Target, an ArnR1-like winged helix-turn-helix domain-containing protein from Candidatus Bathyarchaeota archaeon (possibly one domain of it): MEIDLDSLKKAKPRTKMQIYLDVLKVIKTEKYVKPTNLMYKSNLSWIPLKHILNVLIENKLVDCIGDRRKLYYLTDEGKKVLEALETAFQIYANLSRLK

Starting design, a 90-residue minibinder: SNPPEIARLLRELLEVIGKMSDLFEKFDEVWKKFLAIKEAAEASEGDDDAEADREAMAEAQEEARRLMSKLVKQAFRYLEIREQLRKAMA

The predicted pose of the binder on its target:
């Protein structure tokens, strides 16, 4: 008879900007991160993760080193942009709840 | 003097946050499009439309890139305004 309202919260999909922010936060925390570890910690399969990485690299927020064993890291611009986006997204998320 | 500058900077900050909020909503739209194309491509394995699916995915990718570029510009504008506010309030 128990209705699990907390499992509804867990089942709610991440917003799309939250997924981008999660990827950036994992890279920031790991400093240099392998693709497989990034997949695991961001809870993404490769295809969507590669899509996100391409967007972030093309915008110079993320870069990588190595050829076959790539390690991803935040650029200096990426660190600054992440801070700004986290703040703005928190404000946006709070305003959305008030609707 | 400092009070009129602070008021102007606060108005500009709110405008930047509003633009970023609009861009966050557009990201939701592009991501939904990307996922829908990916799901349709998986359902039509070996279909004659495989090239069209790849082209549609590339267009969604490019749109996401452009939206992120706009967000990056607003993010740097946000940081600039915050620094100007810090100086004006010191």
């Amino acid at each position: 008879m128990e209705i699990d309202l907390d499992s509804l919260k867990k089942a709610k999909p991440r917003t799309k900007m939250q997924i981008y922010l999660d990827v950036l936060k994992v890279i920031k925390t790991e400093k240099y991160v392998k693709p497989t570890n990034l997949m695991y910690k961001s809870n993404l399969s490769w295809i969507p993760l590669k899509h996100i990485l391409n967007v972030l690299i093309e915008n110079k927020l993320v870069d990588c080193i190595g050829d076959r064993r790539k390690l991803y890291y935040l650029t200096d611009e990426g660190k600054k942009v992440l801070e700004a986006l986290e703040t703005a997204f928190q404000i946006y998320a709070n305003l959305s709840r008030l609707k | 003097s400092n009070p009129p500058e602070i008021a102007r900077l606060l108005r500009e900050l709110l405008e930047v946050i509003g633009k970023m909020s609009d861009l966050f909503e557009k990201f939701d739209e592009v991501w939904k499009k990307f996922l829908a194309i990916k799901e349709a491509a998986e359902a039509s394995e070996g279909d004659d439309d495989a090239e069209a699916d790849r082209e549609a995915m590339a267009e969604a990718q490019e749109e996401a890139r452009r939206l992120m570029s706009k967000l990056v510009k607003q993010a740097f504008r946000y940081l600039e305004i915050r620094e100007q506010l810090r100086k004006a309030m010191a």

The site was largely helical. The binder's first helix lay across a nonpolar target surface that included Met17, Ala88, Phe89 and Tyr92, and reached the target's Ile47, Pro48 and His51. Its second helix ran from the target's polar His51, Glu58 and Asn59, over Leu61, Val81 and Leu85, to Glu83 and Thr87.

All structures and binding outcomes here were predicted, with no affinity measurements behind them. Each candidate was made from, and compared with, the best design so far, called the parent.

## Candidate 1: M20L and K32M

Together, M20L and K32M scored below the parent and were set aside. In the first helix, Met20 had rested on the target's Ala88, whereas leucine met the target's Leu85. Lys32 had only grazed the target's Lys16, and methionine there found no lasting partner. The binder's Phe24 also left Ala88, and its Gln61 lost a hydrogen bond to the target's His51. These losses may explain the drop, but neither mutation was tested alone.

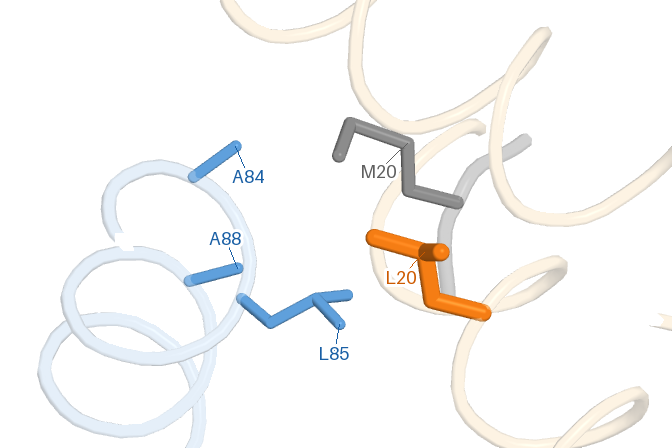
M20L beside target Ala84, Leu85 and Ala88, with the old side chain gray, the new one orange and target residues blue. Dashes in these pictures mark polar contacts in a single prediction; the text counts only contacts that most of the models share.

## Candidate 2: V72L

Predicted affinity was far lower with V72L. Val72, in the second helix, had fitted against the target's Leu61 and Val81. The leucine variant could not be placed reliably on the target, so its contacts were unknown. One possibility is that the site had no room for a longer side chain.

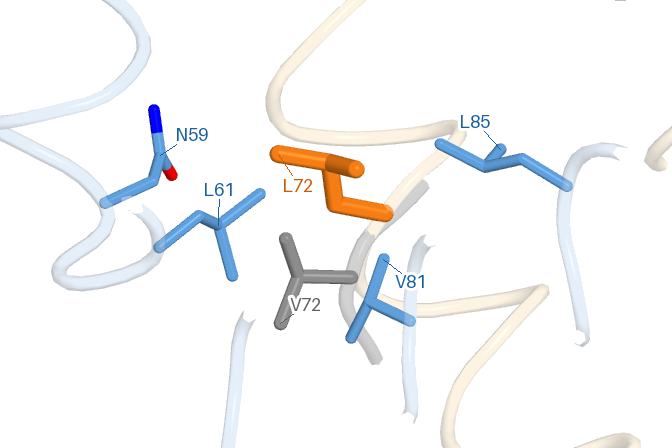
V72L with target Asn59, Leu61, Val81 and Leu85.

## Candidate 3: V72F

V72F scored far below the parent, and valine stayed. The ring kept valine's contacts with the target's Leu61 and Val81 and also reached Asn59 and Leu85. However, the binder's Arg65 came away from the target's Glu58 and Asn59, and its Met68 also lost Asn59. Both larger residues had fared badly, suggesting a snug site where extra bulk displaced neighboring contacts.

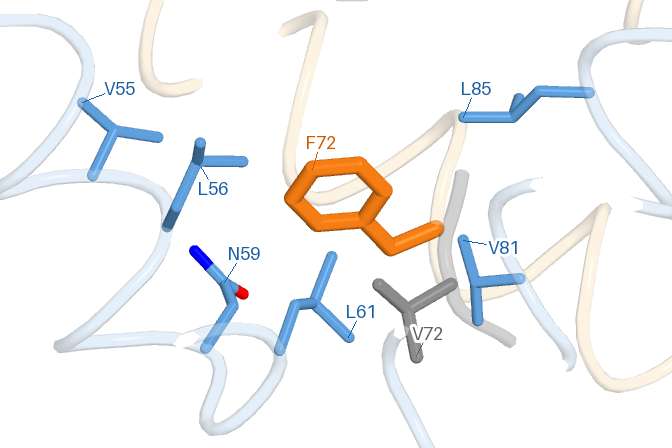
V72F among target Val55, Leu56, Asn59, Leu61, Val81 and Leu85.

## Candidate 4: R65K

R65K left predicted affinity about the same and was not adopted. Like arginine, lysine at this second-helix position lay against the target's Glu58 and hydrogen-bonded through its backbone to the target's Asn59. It also touched the target's Val55. Preserving the charge and the backbone bond plausibly made the exchange harmless.

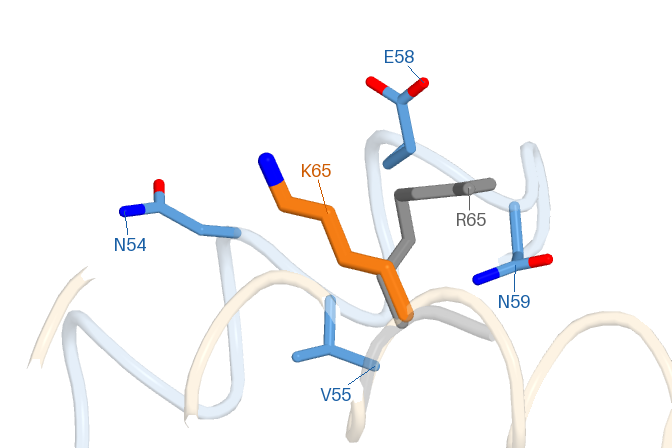
R65K near target Val55, Glu58 and Asn59.

## Candidate 5: Q61H

Q61H was computed to be favorable, and this candidate became the parent. In the second helix, Gln61 had engaged only the target's His51, bonding to its side chain and backbone. Histidine gave up the backbone bond but hydrogen-bonded to the target's His51 and Glu58 and leaned on Asn54. Its ring can both donate and accept hydrogen bonds, which may have suited it to spanning this polar patch.

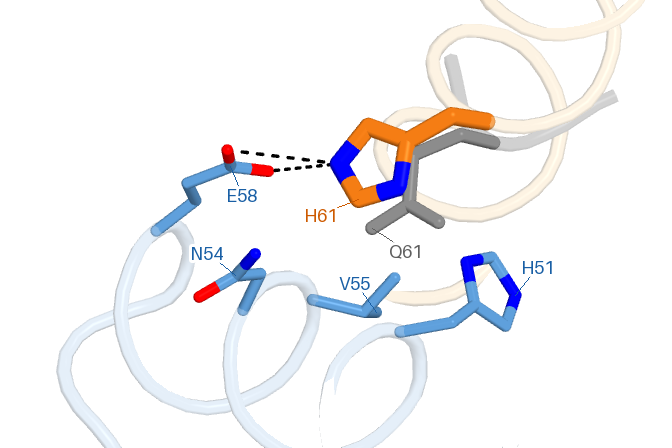
Q61H facing target His51, Asn54, Val55 and Glu58.

## Candidate 6: F34W

With F34W, the design scored level with the parent, which was retained. Phe34, in the first helix, had touched the target's His51, and the larger tryptophan also covered Ile47 and Pro48. The wider contact brought no evident gain.

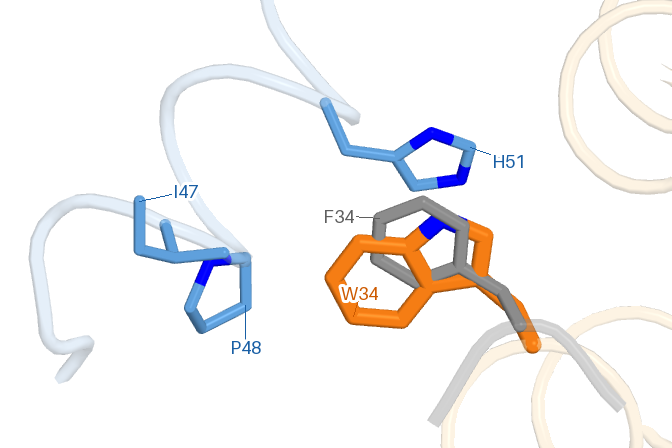
F34W beside target Ile47, Pro48 and His51.

## Candidate 7: F34Y and H61E

The pair F34Y and H61E was computed to be roughly neutral and was not kept. Tyrosine lost phenylalanine's contact with the target's His51, and the binder's Trp31 lost the target's Pro48, His51 and Ile52. Glu61 hydrogen-bonded to the target's His51 and Asn54, but placed a negative charge near the target's Glu58, histidine's former partner. The contacts did not explain why these apparent costs were tolerated.

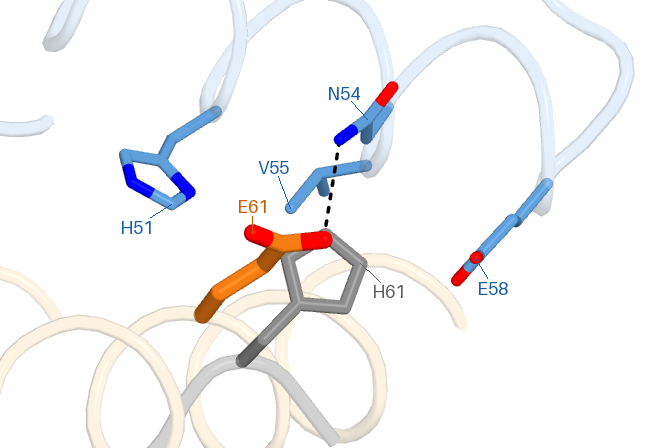
H61E with target His51, Asn54, Val55 and Glu58.

## Candidate 8: F34Q

F34Q was expected neither to help nor to hurt, so phenylalanine remained. Where the ring had rested on the target's His51, glutamine merely brushed that residue and Lys16. The binder's Trp31 again lost the target's Pro48, His51 and Ile52. An aromatic ring at position 34 therefore seemed dispensable.

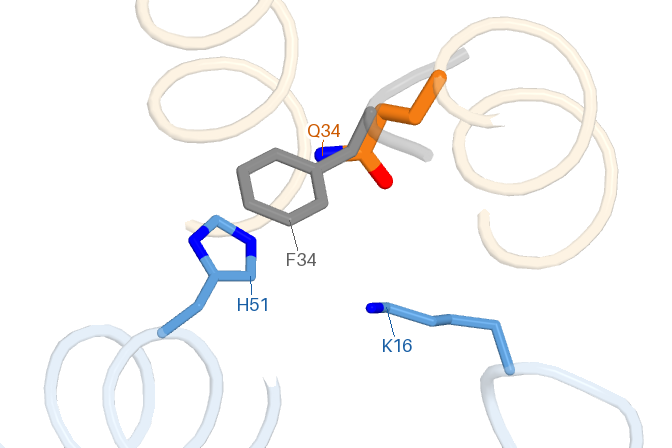
F34Q near target Lys16 and His51.

## Candidate 9: F34N and L79K

Combining F34N with L79K lowered predicted affinity, and both were dropped. Asn34 lost the contact with the target's His51. In the second helix, Lys79 kept leucine's contacts with the target's Lys80 and Ala84 and formed a salt bridge to Glu83, while the binder's Arg82 lost its own bridge to that residue. The new ion pair thus appeared to replace an existing one, though either mutation could have caused the decline.

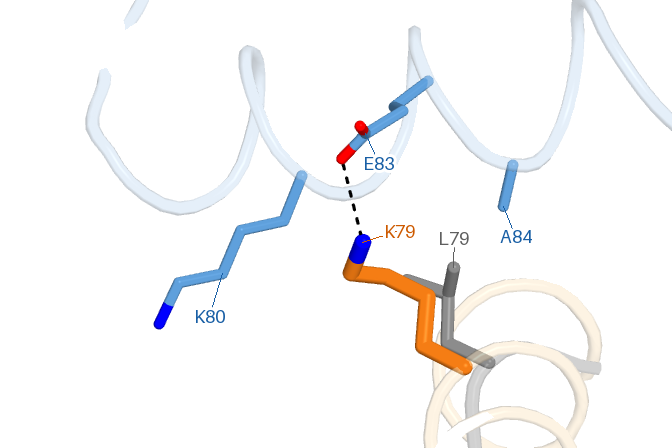
L79K beside target Lys80, Glu83 and Ala84.

## Candidate 10: L79A

L79A was expected to hurt, and leucine stayed. Leu79 had lain against the target's Lys80 and Ala84, whereas alanine made no lasting contact. A methyl group was probably too short to cover Ala84 and the nonpolar stem of Lys80.

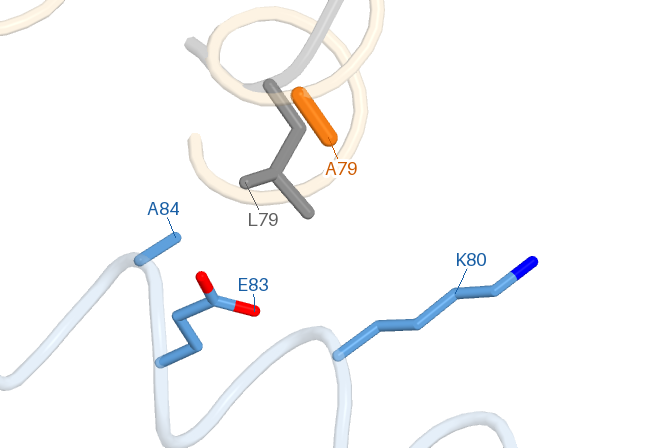
L79A with target Lys80, Glu83 and Ala84.

## Candidate 11: F24A

F24A scored above the parent and was carried forward with Q61H. In the parent's first helix, Phe24 had touched the target's Met17, Leu85 and Phe89, and alanine still reached Met17 and Phe89. Elsewhere, the binder's His61 gained contact with the target's Val55, and its Tyr78 met the target's Ala88 and hydrogen-bonded to Thr87. Removing the bulky ring may have let the helices settle more comfortably on the target.

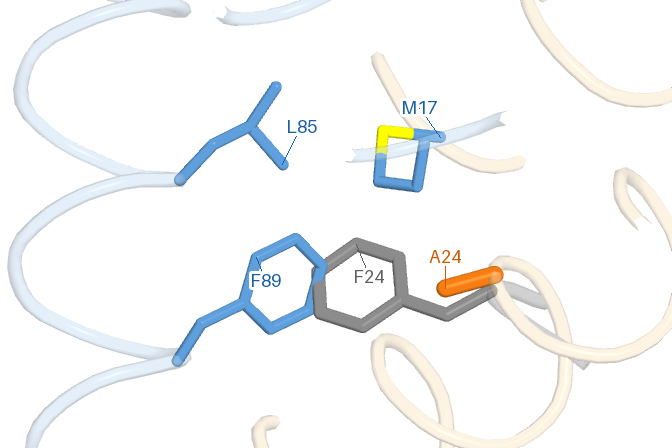
F24A facing target Met17, Leu85 and Phe89.

## Candidate 12: L71F

L71F was computed to be strongly unfavorable and was discarded. Either side chain at this second-helix position touched the target's Met17 and Leu85. With phenylalanine, however, the binder's Met20, Ser21 and Ala24 lost the target's Leu85, Tyr92 and Phe89, respectively. The ring probably wedged the first helix away, at a cost that a new bond from the binder's Tyr78 to the backbone of target Ala88 did not offset.

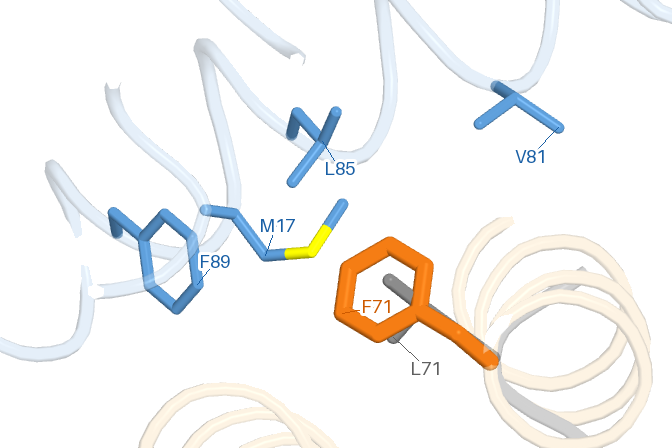
L71F among target Met17, Val81, Leu85 and Phe89.

## Candidate 13: R65T

Predicted affinity barely moved with R65T, so arginine was retained. Threonine hydrogen-bonded to the target's Glu58, which arginine had lain against, while the binder's Trp31 lost the target's Ile19 and Ile52. The backbone bond to the target's Asn59 survived with arginine, lysine and threonine alike, perhaps explaining this position's tolerance.

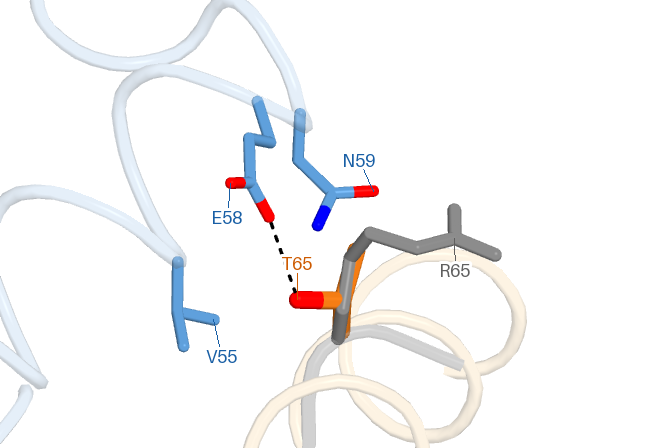
R65T near target Val55, Glu58 and Asn59.

## Candidate 14: H61Q

The reversion H61Q scored about the same as the parent, and histidine stayed. Glutamine resumed its bonds to the side chain and backbone of the target's His51, giving up Asn54, Val55 and Glu58. Histidine's earlier advantage was not evident now that binder position 24 held alanine, and the contacts offered no clear reason.

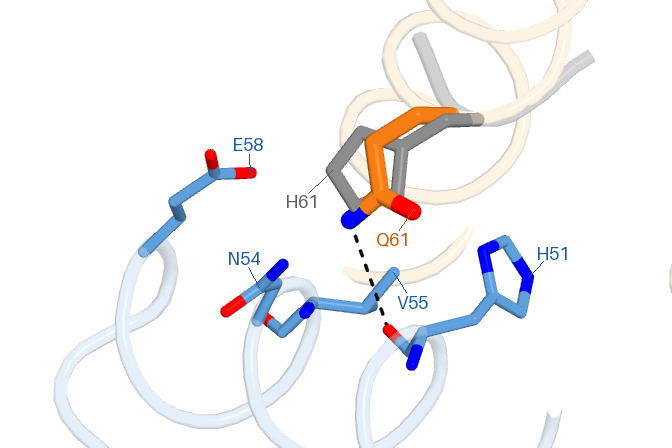
H61Q facing target His51, Asn54, Val55 and Glu58.

## Candidate 15: Y78F

Y78F was computed to be about neutral, leaving the parent unchanged. In the second helix, both rings lay on the target's Ala84, Thr87 and Ala88. Removing the hydroxyl cost a hydrogen bond to Thr87, and the binder's Arg82 lost its bond there too. A new nonpolar contact with the target's Ile91 may have compensated.

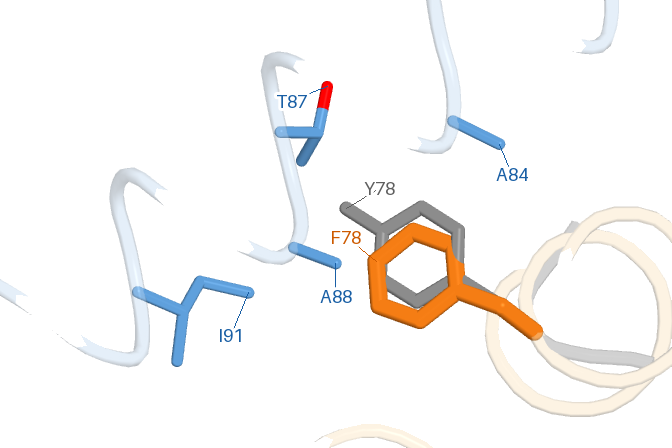
Y78F beside target Ala84, Thr87, Ala88 and Ile91.

## Candidate 16: A24F and H61E

A24F together with H61E was expected to hurt, and neither was kept. Phe24 reached only the target's Met17 and Phe89, as alanine had. Glu61 bonded to the target's Asn54 in place of His51 and Glu58, and left Val55. The binder's Phe34 gained the target's Pro48, but its Ile17, Met20 and Tyr78 each lost an interaction. Renewed crowding at position 24 would fit the F24A result, although glutamate may also have contributed.

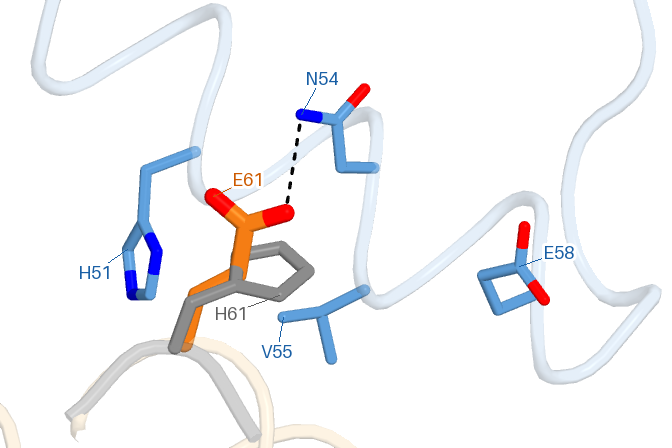
H61E near target His51, Asn54, Val55 and Glu58.

## Candidate 17: F27M and Y78F

With F27M and Y78F, predicted affinity was higher, and both entered the parent. In the first helix, Met27 kept phenylalanine's contacts with the target's Met17 and Tyr20 but released Lys16. That target lysine also left the binder's Trp31, met its Ser21 and Ala24, and formed a salt bridge with its Glu25. Phe78 again traded the bond to the target's Thr87 for contact with Ile91. Since Y78F alone had been neutral, the flexible methionine probably mattered, either by itself or in concert with Phe78.

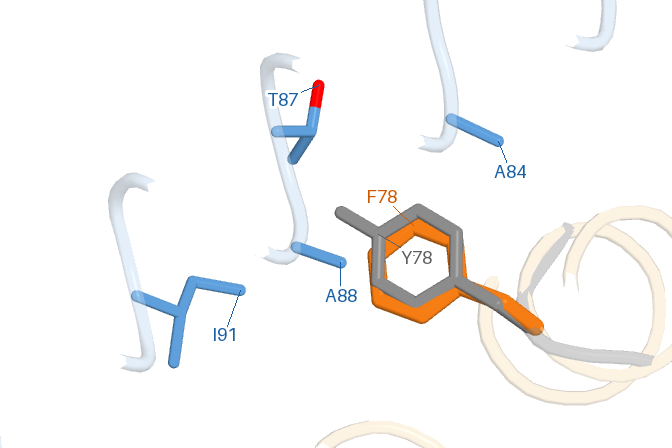
Y78F with target Ala84, Thr87, Ala88 and Ile91.

## Candidate 18: M89A

M89A scored on a par with the parent and was not adopted. Neither methionine nor alanine, near the end of the second helix, made lasting contact with the target, which was consistent with the lack of effect.

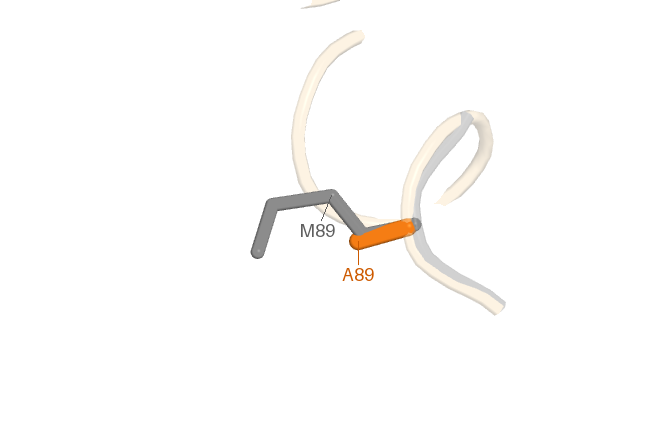
M89A, with no target residue close enough to be drawn.

## The final design

Candidate 17 was the best overall. It carried F24A, F27M, Q61H and Y78F, had a confidently modelled interface and scored far above the start.

Final sequence: SNPPEIARLLRELLEVIGKMSDLAEKMDEVWKKFLAIKEAAEASEGDDDAEADREAMAEAHEEARRLMSKLVKQAFRFLEIREQLRKAMA

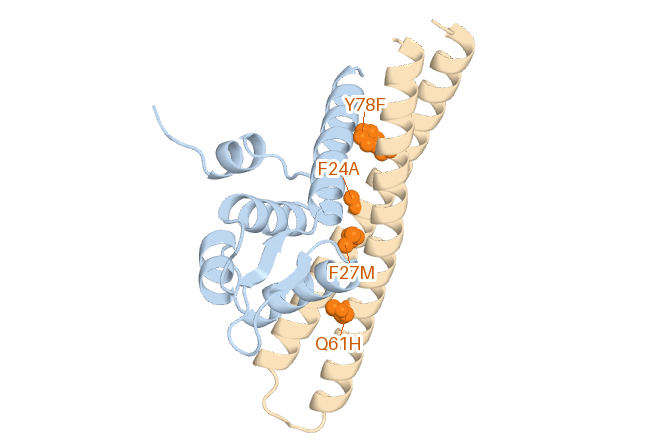
The final complex, with the target pale blue, the binder pale orange and side chains that differ from the start as orange spheres.

## What the predictions favored

At the center of the site, the predictions favored nonpolar side chains of modest size. The binder's Leu71 suited the target's Met17 and Leu85, and its Val72 suited the target's Leu61 and Val81. Enlarging either gave the largest predicted losses. Around the target's Met17, alanine was preferred to phenylalanine at binder position 24, as was methionine at 27 when accompanied by Phe78. Smaller was not always favored, since position 79 did better with leucine's reach to the target's Lys80 and Ala84 than with alanine.

The favored polar arrangement placed a hydrogen-bonding side chain at binder position 61 against the target's His51, with histidine matching or exceeding glutamine. It also included backbone bonds to the target's Asn59 and salt bridges from the binder's Glu25 and Arg82 to the target's Lys16 and Glu83, though these were not tested individually. Binder positions 34, 65 and 89 tolerated every single mutation tried. Overall, the predictions favored keeping these polar partners and the nonpolar cover at 79 while avoiding extra bulk at 24, 71 and 72.